The target is a PPC domain-containing protein from the Bacillus cereus group, possibly a single domain of it. The site is a tyrosine-rich patch of strands and adjoining loops.

Target sequence: MRGSLLGDDSLDVYKFTVAEPRNLHIAVQNENKIGMTWVLHHESDLQQYVAYGKEQGDSIIESYQAKPGTYYLYVYKYTNQNGTYQLSIN

The binder is a nanobody that starts as: EVQLVESGGGLVQPGGSLTLSCAASGFSISTYLMAWYRQAPGKKRELVAYIYSDGYAYYMKSVKGRFTISRDNAKNSVYLQMNSLRAEDTAVYYCAALRFVDRREYWGQGTLVTVSS

Computed backbone of the complex, before any changes:
């Protein structure tokens, strides 16, 4: 899944559902080396993230032991640079 | 009233050290990503470092190894230890609190750091 963070649009939001407990592997490939990261929220607490991406080269990666429910993944840039990224949720 | 108040800025010689503090009031920092930004004269404001609620920190390349961000959720405060300061570190430093789920963003007024001989 490809996304972009352009201009003043500094935040992309993705929604998905987990039906059974599982390990999620979330990776964002930073295609233009911009300042970006991601946080993950579960529907049960929209104020506290349950996971966030850690930089490993051009990849921003984390694994998370997910309980069932709806999740919100926030991909954002913390600089004014523009760029594209590849998102994978496995 | 929500406030972030930075302190600890000042004049320091190259190679010196300073500790910046950021005290939050009116909200708990425990659910926020906390960050330090800086703005040098004539430049855009840039990220220096950020720290997640569990203590995981990320640093921009220009400060990694010299600066340390930390947080004390119980004291509702965030810190930036700056070592081996250089002239290019001269800037107004801002504390920020970011929470993306509800797009909350709070900024302090800034504290000036001048690195000069």

All structures and binding effects described here come from computation, and none is measured at the bench. Numbering runs sequentially along each chain and follows no antibody scheme. Mutations are always in the binder, and each variant is made from and compared with the incumbent, the best design so far.

## Leucine at 52

What does Y52→L do in CDR2? The variant ranks worse and is dropped. The binder's Y52 hydrogen-bonds to target T37 and rests against target V39, Y49 and Y52. The leucine variant cannot be placed reliably, which may reflect the loss of a ring beside the target's tyrosines.

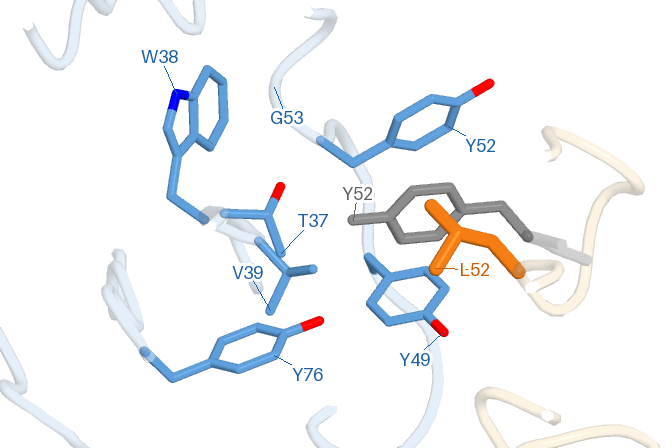
Y52→L, with the old side chain gray, the new one orange, and target residues including T37, V39, Y49 and Y52 blue. Here and below, any dashes link polar atoms that lie close in one sampled model; the text counts only contacts that most of the models share.

## Tryptophan at 52, methionine at 98

What about Y52→W with L98→M in CDR3? This variant is predicted to bind more tightly and becomes the incumbent. W52 gives up the bond to target T37 but keeps the other packing. M98 reaches target Y76, whereas leucine has no steady partner, and binder Y50 gains a hydrogen bond to target E55. Either mutation could be responsible.

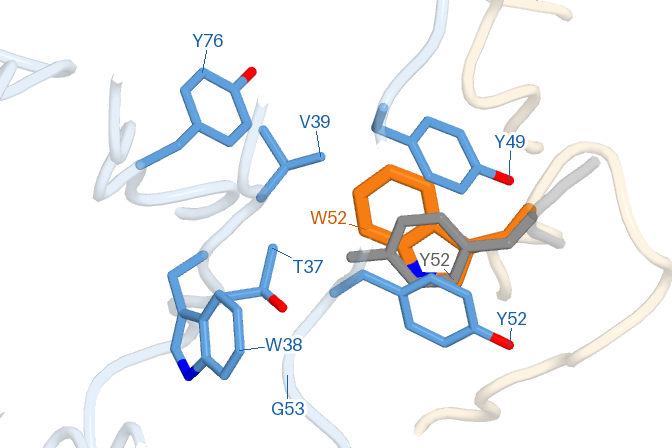
Y52→W beside target T37, V39, Y49 and Y52.

## Proline at 101

How does V101→P fare in CDR3? It ranks far worse. Valine sits against target H41, L46 and Y74, and no dependable binding arrangement emerges with proline, whose constrained backbone may distort the loop.

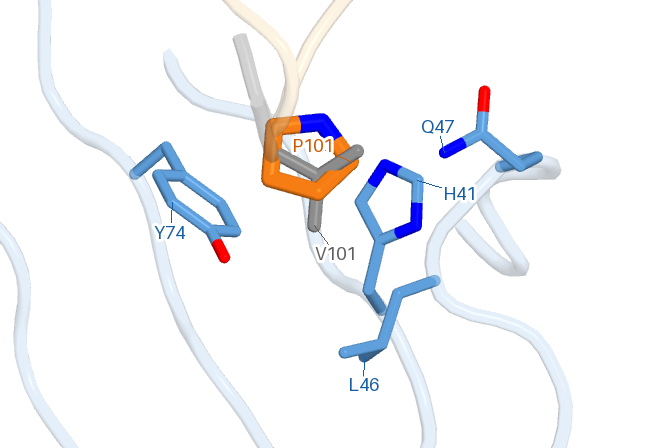
V101→P near target H41, L46 and Y74.

## Asparagine at 58

What follows from Y58→N in CDR2? The variant ranks better and takes over as incumbent. Tyrosine both packs against and hydrogen-bonds to target E55, while asparagine keeps only the bond. A small polar group may suit this acidic neighbour, though the contacts alone do not explain the gain.

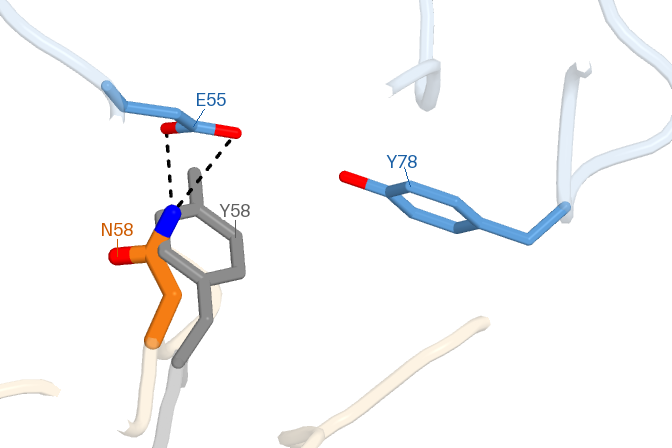
Y58→N with target E55 and Y78.

## Phenylalanine at 52, tyrosine at 100

What if W52→F accompanies F100→Y in CDR3? The ranking is essentially unchanged, so the incumbent stays. F52 meets target V39, Y49 and Y52 as tryptophan does, and Y100 still touches target Y76. Binder N58 adds packing against target E55, while binder R103 leaves target L11. These aromatic swaps appear tolerable together.

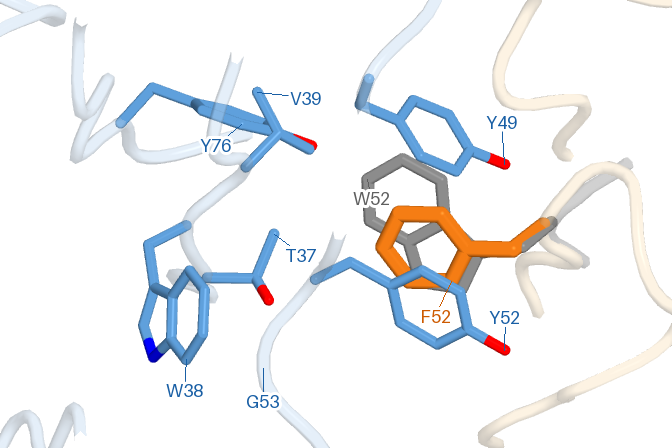
W52→F among target V39, Y49 and Y52.

## Leucine at 101

How does V101→L compare? It is predicted to bind much more weakly. Leucine touches the same target residues, H41, L46 and Y74, so the contacts offer no explanation. Taken with the proline result, this suggests that valine's compact, branched shape matters.

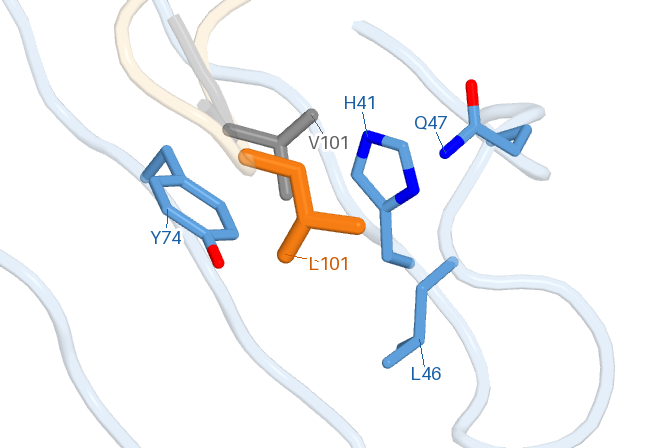
V101→L against target H41, L46 and Y74.

## Tyrosine at 30, isoleucine at 52

What comes of S30→Y in CDR1 plus W52→I? The pair ranks far worse, and its position on the target is uncertain. In the incumbent, S30 only grazes target Q48, while W52 lies against target V39, Y49 and Y52. Losing the ring is a plausible cause, as with leucine, but Y30 may contribute.

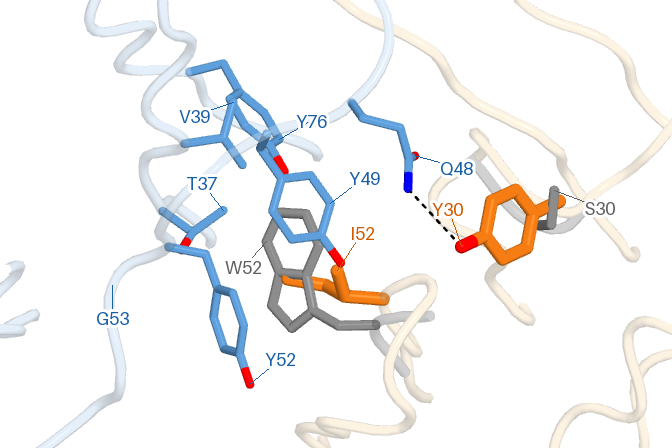
W52→I and S30→Y with target V39, Q48, Y49 and Y52.

## Tyrosine at 31, glutamine at 99

And T31→Y in CDR1 with R99→Q in CDR3? Predicted binding is much weaker. Both original residues merely brush the target's Q47–Q48 loop, whereas Y31 packs against target Q48 and Q99 against target Q47. The added contact does not account for the decline.

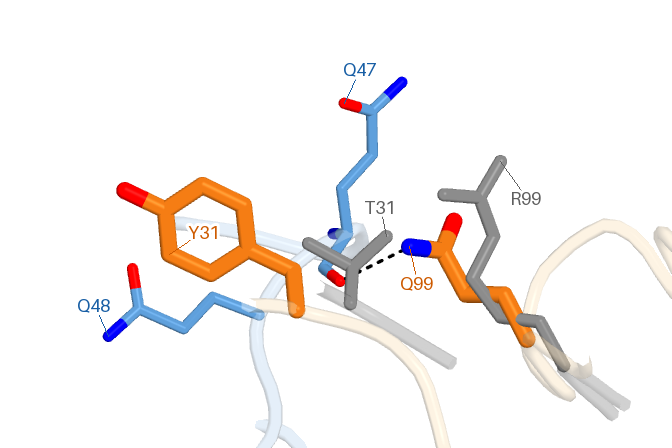
T31→Y and R99→Q beside target Q47 and Q48.

## Leucine at 99, valine at 100

How does CDR3 respond to R99→L and F100→V? The variant ranks far worse and yields no trustworthy placement. The incumbent's R99 is only lightly in touch with target Q47, while its F100 leans on target Y76. Removing the ring, the charge or both could be costly.

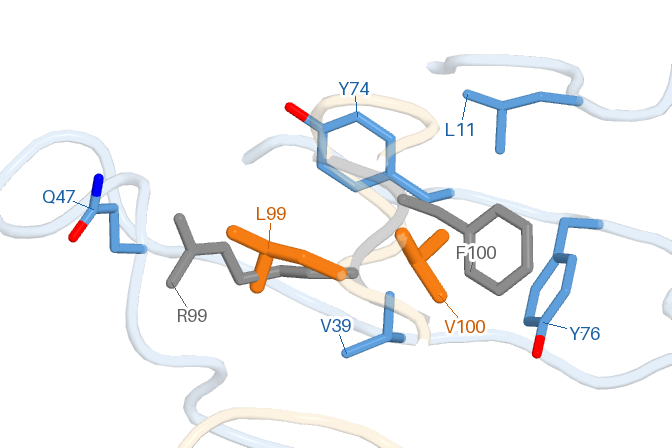
F100→V and R99→L near target Q47, Y74 and Y76.

## Tryptophan at 33, phenylalanine at 52

What happens when L33→W in CDR1 joins W52→F? Tighter binding is predicted, making this the new incumbent. L33 has no steady contact by this stage, but W33 spans target Y76 and Y78. F52 keeps tryptophan's partners and adds target T37. Binder T31 and F100 pick up target Q47 and L11 respectively, and binder S53 hydrogen-bonds to target Q48. A broad ring plausibly suits the paired tyrosines, although neither mutation is tested alone.

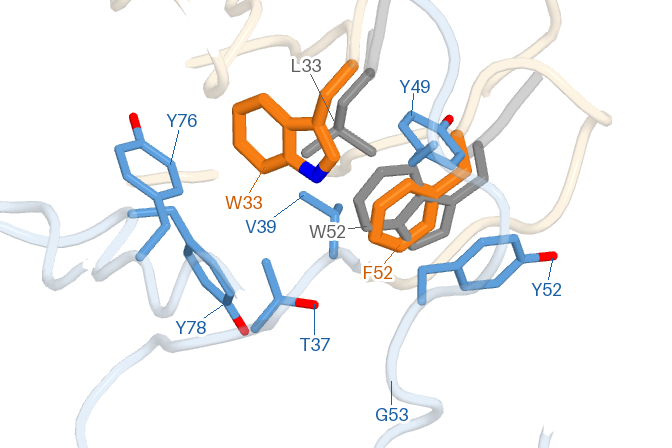
W52→F and L33→W with target T37, Y49, Y52, Y76 and Y78.

## Tyrosine at 52, phenylalanine at 56

What does moving a hydroxyl within CDR2, through F52→Y and Y56→F, do? The result ranks worse. Binder Y52 hydrogen-bonds to target T37 but leaves V39, and F56 keeps tyrosine's contacts with target Y52 and K54. Binder S53 adds packing against target Y49, yet binder Y50 and N58 both lose their bonds to target E55, which may outweigh the gains.

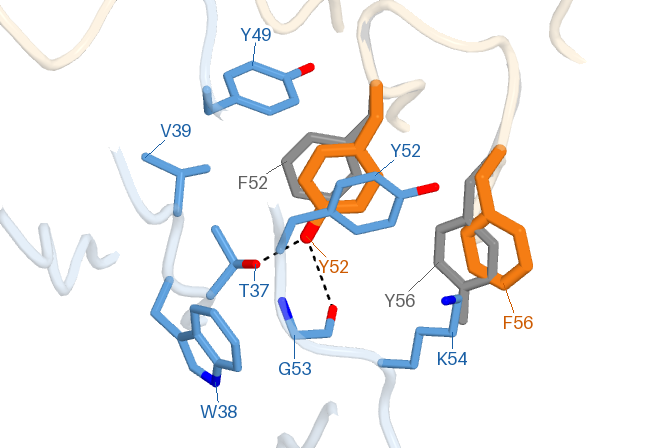
F52→Y and Y56→F near target T37, V39, Y52 and K54.

## Valine at 53, threonine at 99

Where does S53→V in CDR2 with R99→T rank? Far worse than the incumbent. Valine retains the backbone hydrogen bond to target Y49 and packs there, but cannot make serine's side-chain bonds to target Q48 and Y49. T99 loses arginine's contact with target Q47. Binder T31, Y50 and F52 also lose links to target Q47, E55 and T37 respectively, so the damage seems widely spread.

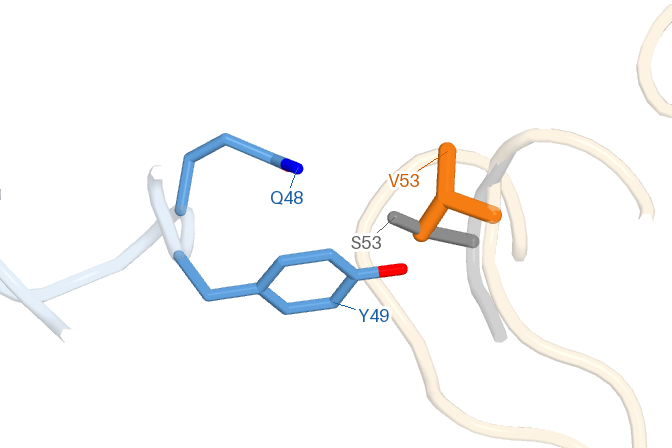
S53→V beside target Q48 and Y49.

## Leucine at 30, glutamine at 99

What is the effect of S30→L with R99→Q? The variant is expected to bind much more weakly. Like serine, L30 only skims target Q48, while Q99 adds a hydrogen bond to the backbone of target Q47. Binder T31 shifts from target Q47 to Q48, and binder Y50 and F52 again lose target E55 and T37. Every variant replacing R99 fares badly, hinting that arginine matters, but each carries a second mutation.

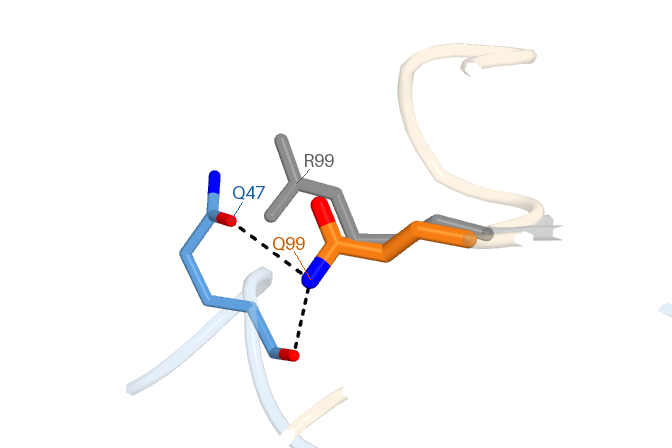
R99→Q next to target Q47.

## Threonine at 50, tryptophan at 100

How do Y50→T in CDR2 and F100→W perform together? They rank far worse. W100 adds target T37 to phenylalanine's partners, but the short T50 loses both the bond to target E55 and the packing against Y78. Binder W33, F52 and N58 lose their links to target Y76, V39 and E55 respectively. The missing tyrosine or crowding by tryptophan could explain this.

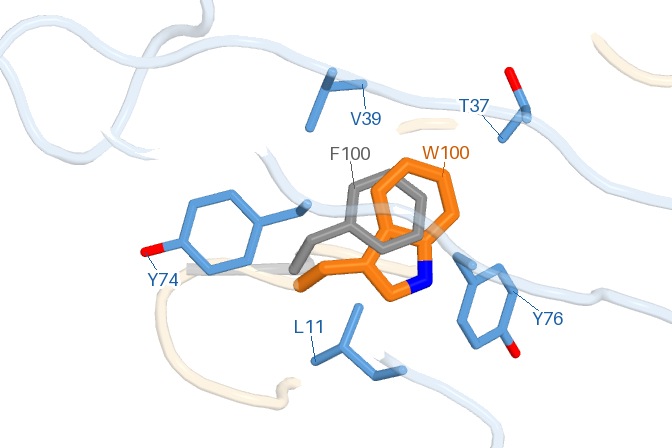
F100→W among target L11, T37, V39, Y74 and Y76.

## Phenylalanine at 54, glutamate at 56

What about D54→F and Y56→E in CDR2? Much weaker binding is predicted, with no reliable fit to inspect. In the incumbent, D54 hydrogen-bonds to target Y52, and Y56 lies against target Y52 and K54. Reversing the order of acid and ring probably disrupts that arrangement.

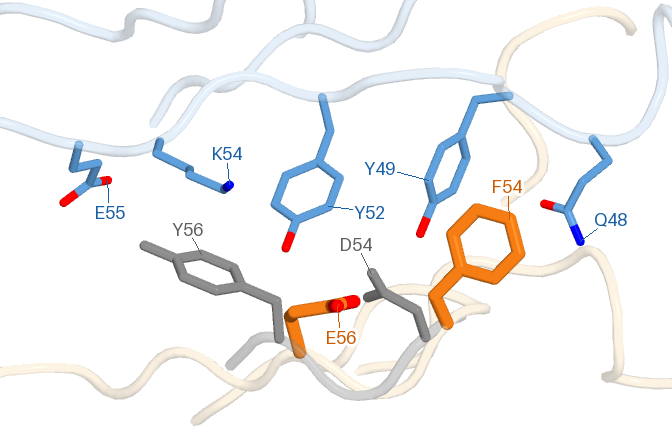
D54→F and Y56→E near target Y52, K54 and E55.

## Asparagine at 50, leucine at 100

What do Y50→N and F100→L produce? A variant that ranks far worse and whose binding geometry is unresolved. It removes the ring serving target E55 and Y78, along with the one covering target L11, V39, Y74 and Y76. Smaller side chains may be unable to span these surfaces, though the two effects cannot be separated.

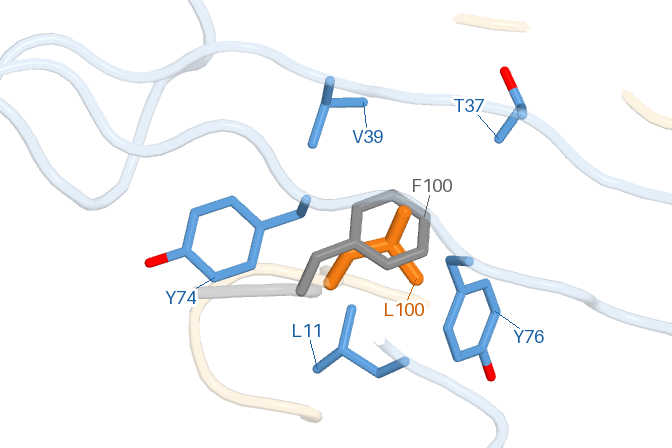
F100→L with target L11, V39, Y74 and Y76.

## Phenylalanine at 33, threonine at 105

How does W33→F fare alongside E105→T in CDR3? It is predicted to bind far more weakly. F33 loses tryptophan's hold on target Y76 and Y78 and just brushes T37, while binder T31 and F100 lose target Q47 and L11. Position 105 has no steady contact either way, so the smaller ring is the likelier cause, though an indirect effect of T105 remains possible.

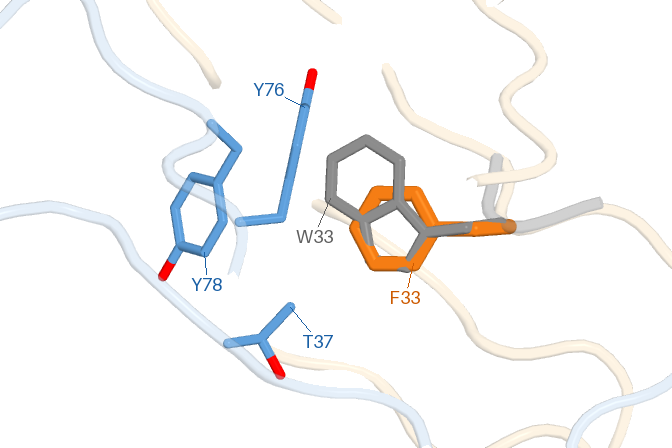
W33→F near target T37, Y76 and Y78.

## What does this target want from a binder?

The best design carries L33→W, Y52→F, Y58→N and L98→M. It ranks far better than the start, and its interface is predicted with confidence.

Its sequence is: EVQLVESGGGLVQPGGSLTLSCAASGFSISTYWMAWYRQAPGKKRELVAYIFSDGYANYMKSVKGRFTISRDNAKNSVYLQMNSLRAEDTAVYYCAAMRFVDRREYWGQGTLVTVSS

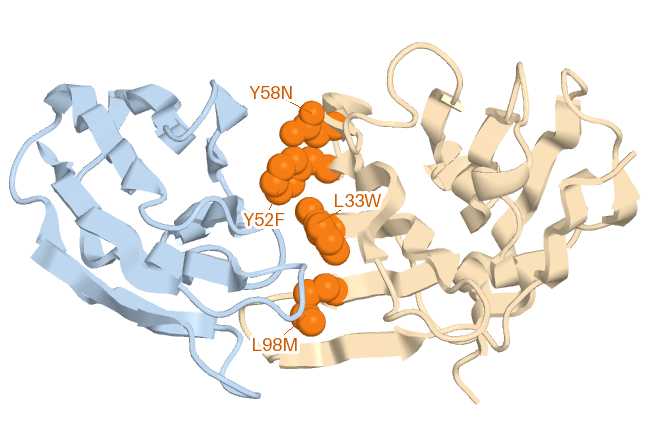
The final complex, with the target pale blue, the binder pale orange and side chains that differ from the start as orange spheres.

The predictions favor aromatic side chains against the target's tyrosines. Binder W33, Y50 and F100, joined by M98, cover the surface around target Y74, Y76 and Y78. A ring at binder position 52, here phenylalanine, fits among target T37, V39, Y49 and Y52, with binder Y56 alongside. Compact valine suits binder position 101, against target H41, L46 and Y74.

Around this core, they favor hydrogen-bonding side chains: binder S53 for target Q48 and Y49, binder D54 for target Y52, and binder Y50 and N58 for target E55. Arginine is best kept at binder position 99.

They disfavor leucine at binder position 52 and proline or leucine at 101. On the less certain evidence of paired mutations, they also argue against shrinking W33, removing the rings at 50, 56 or 100, making 53 or 54 hydrophobic, and adding bulk at 30 or 31. Extra contacts alone do not ensure a better ranking.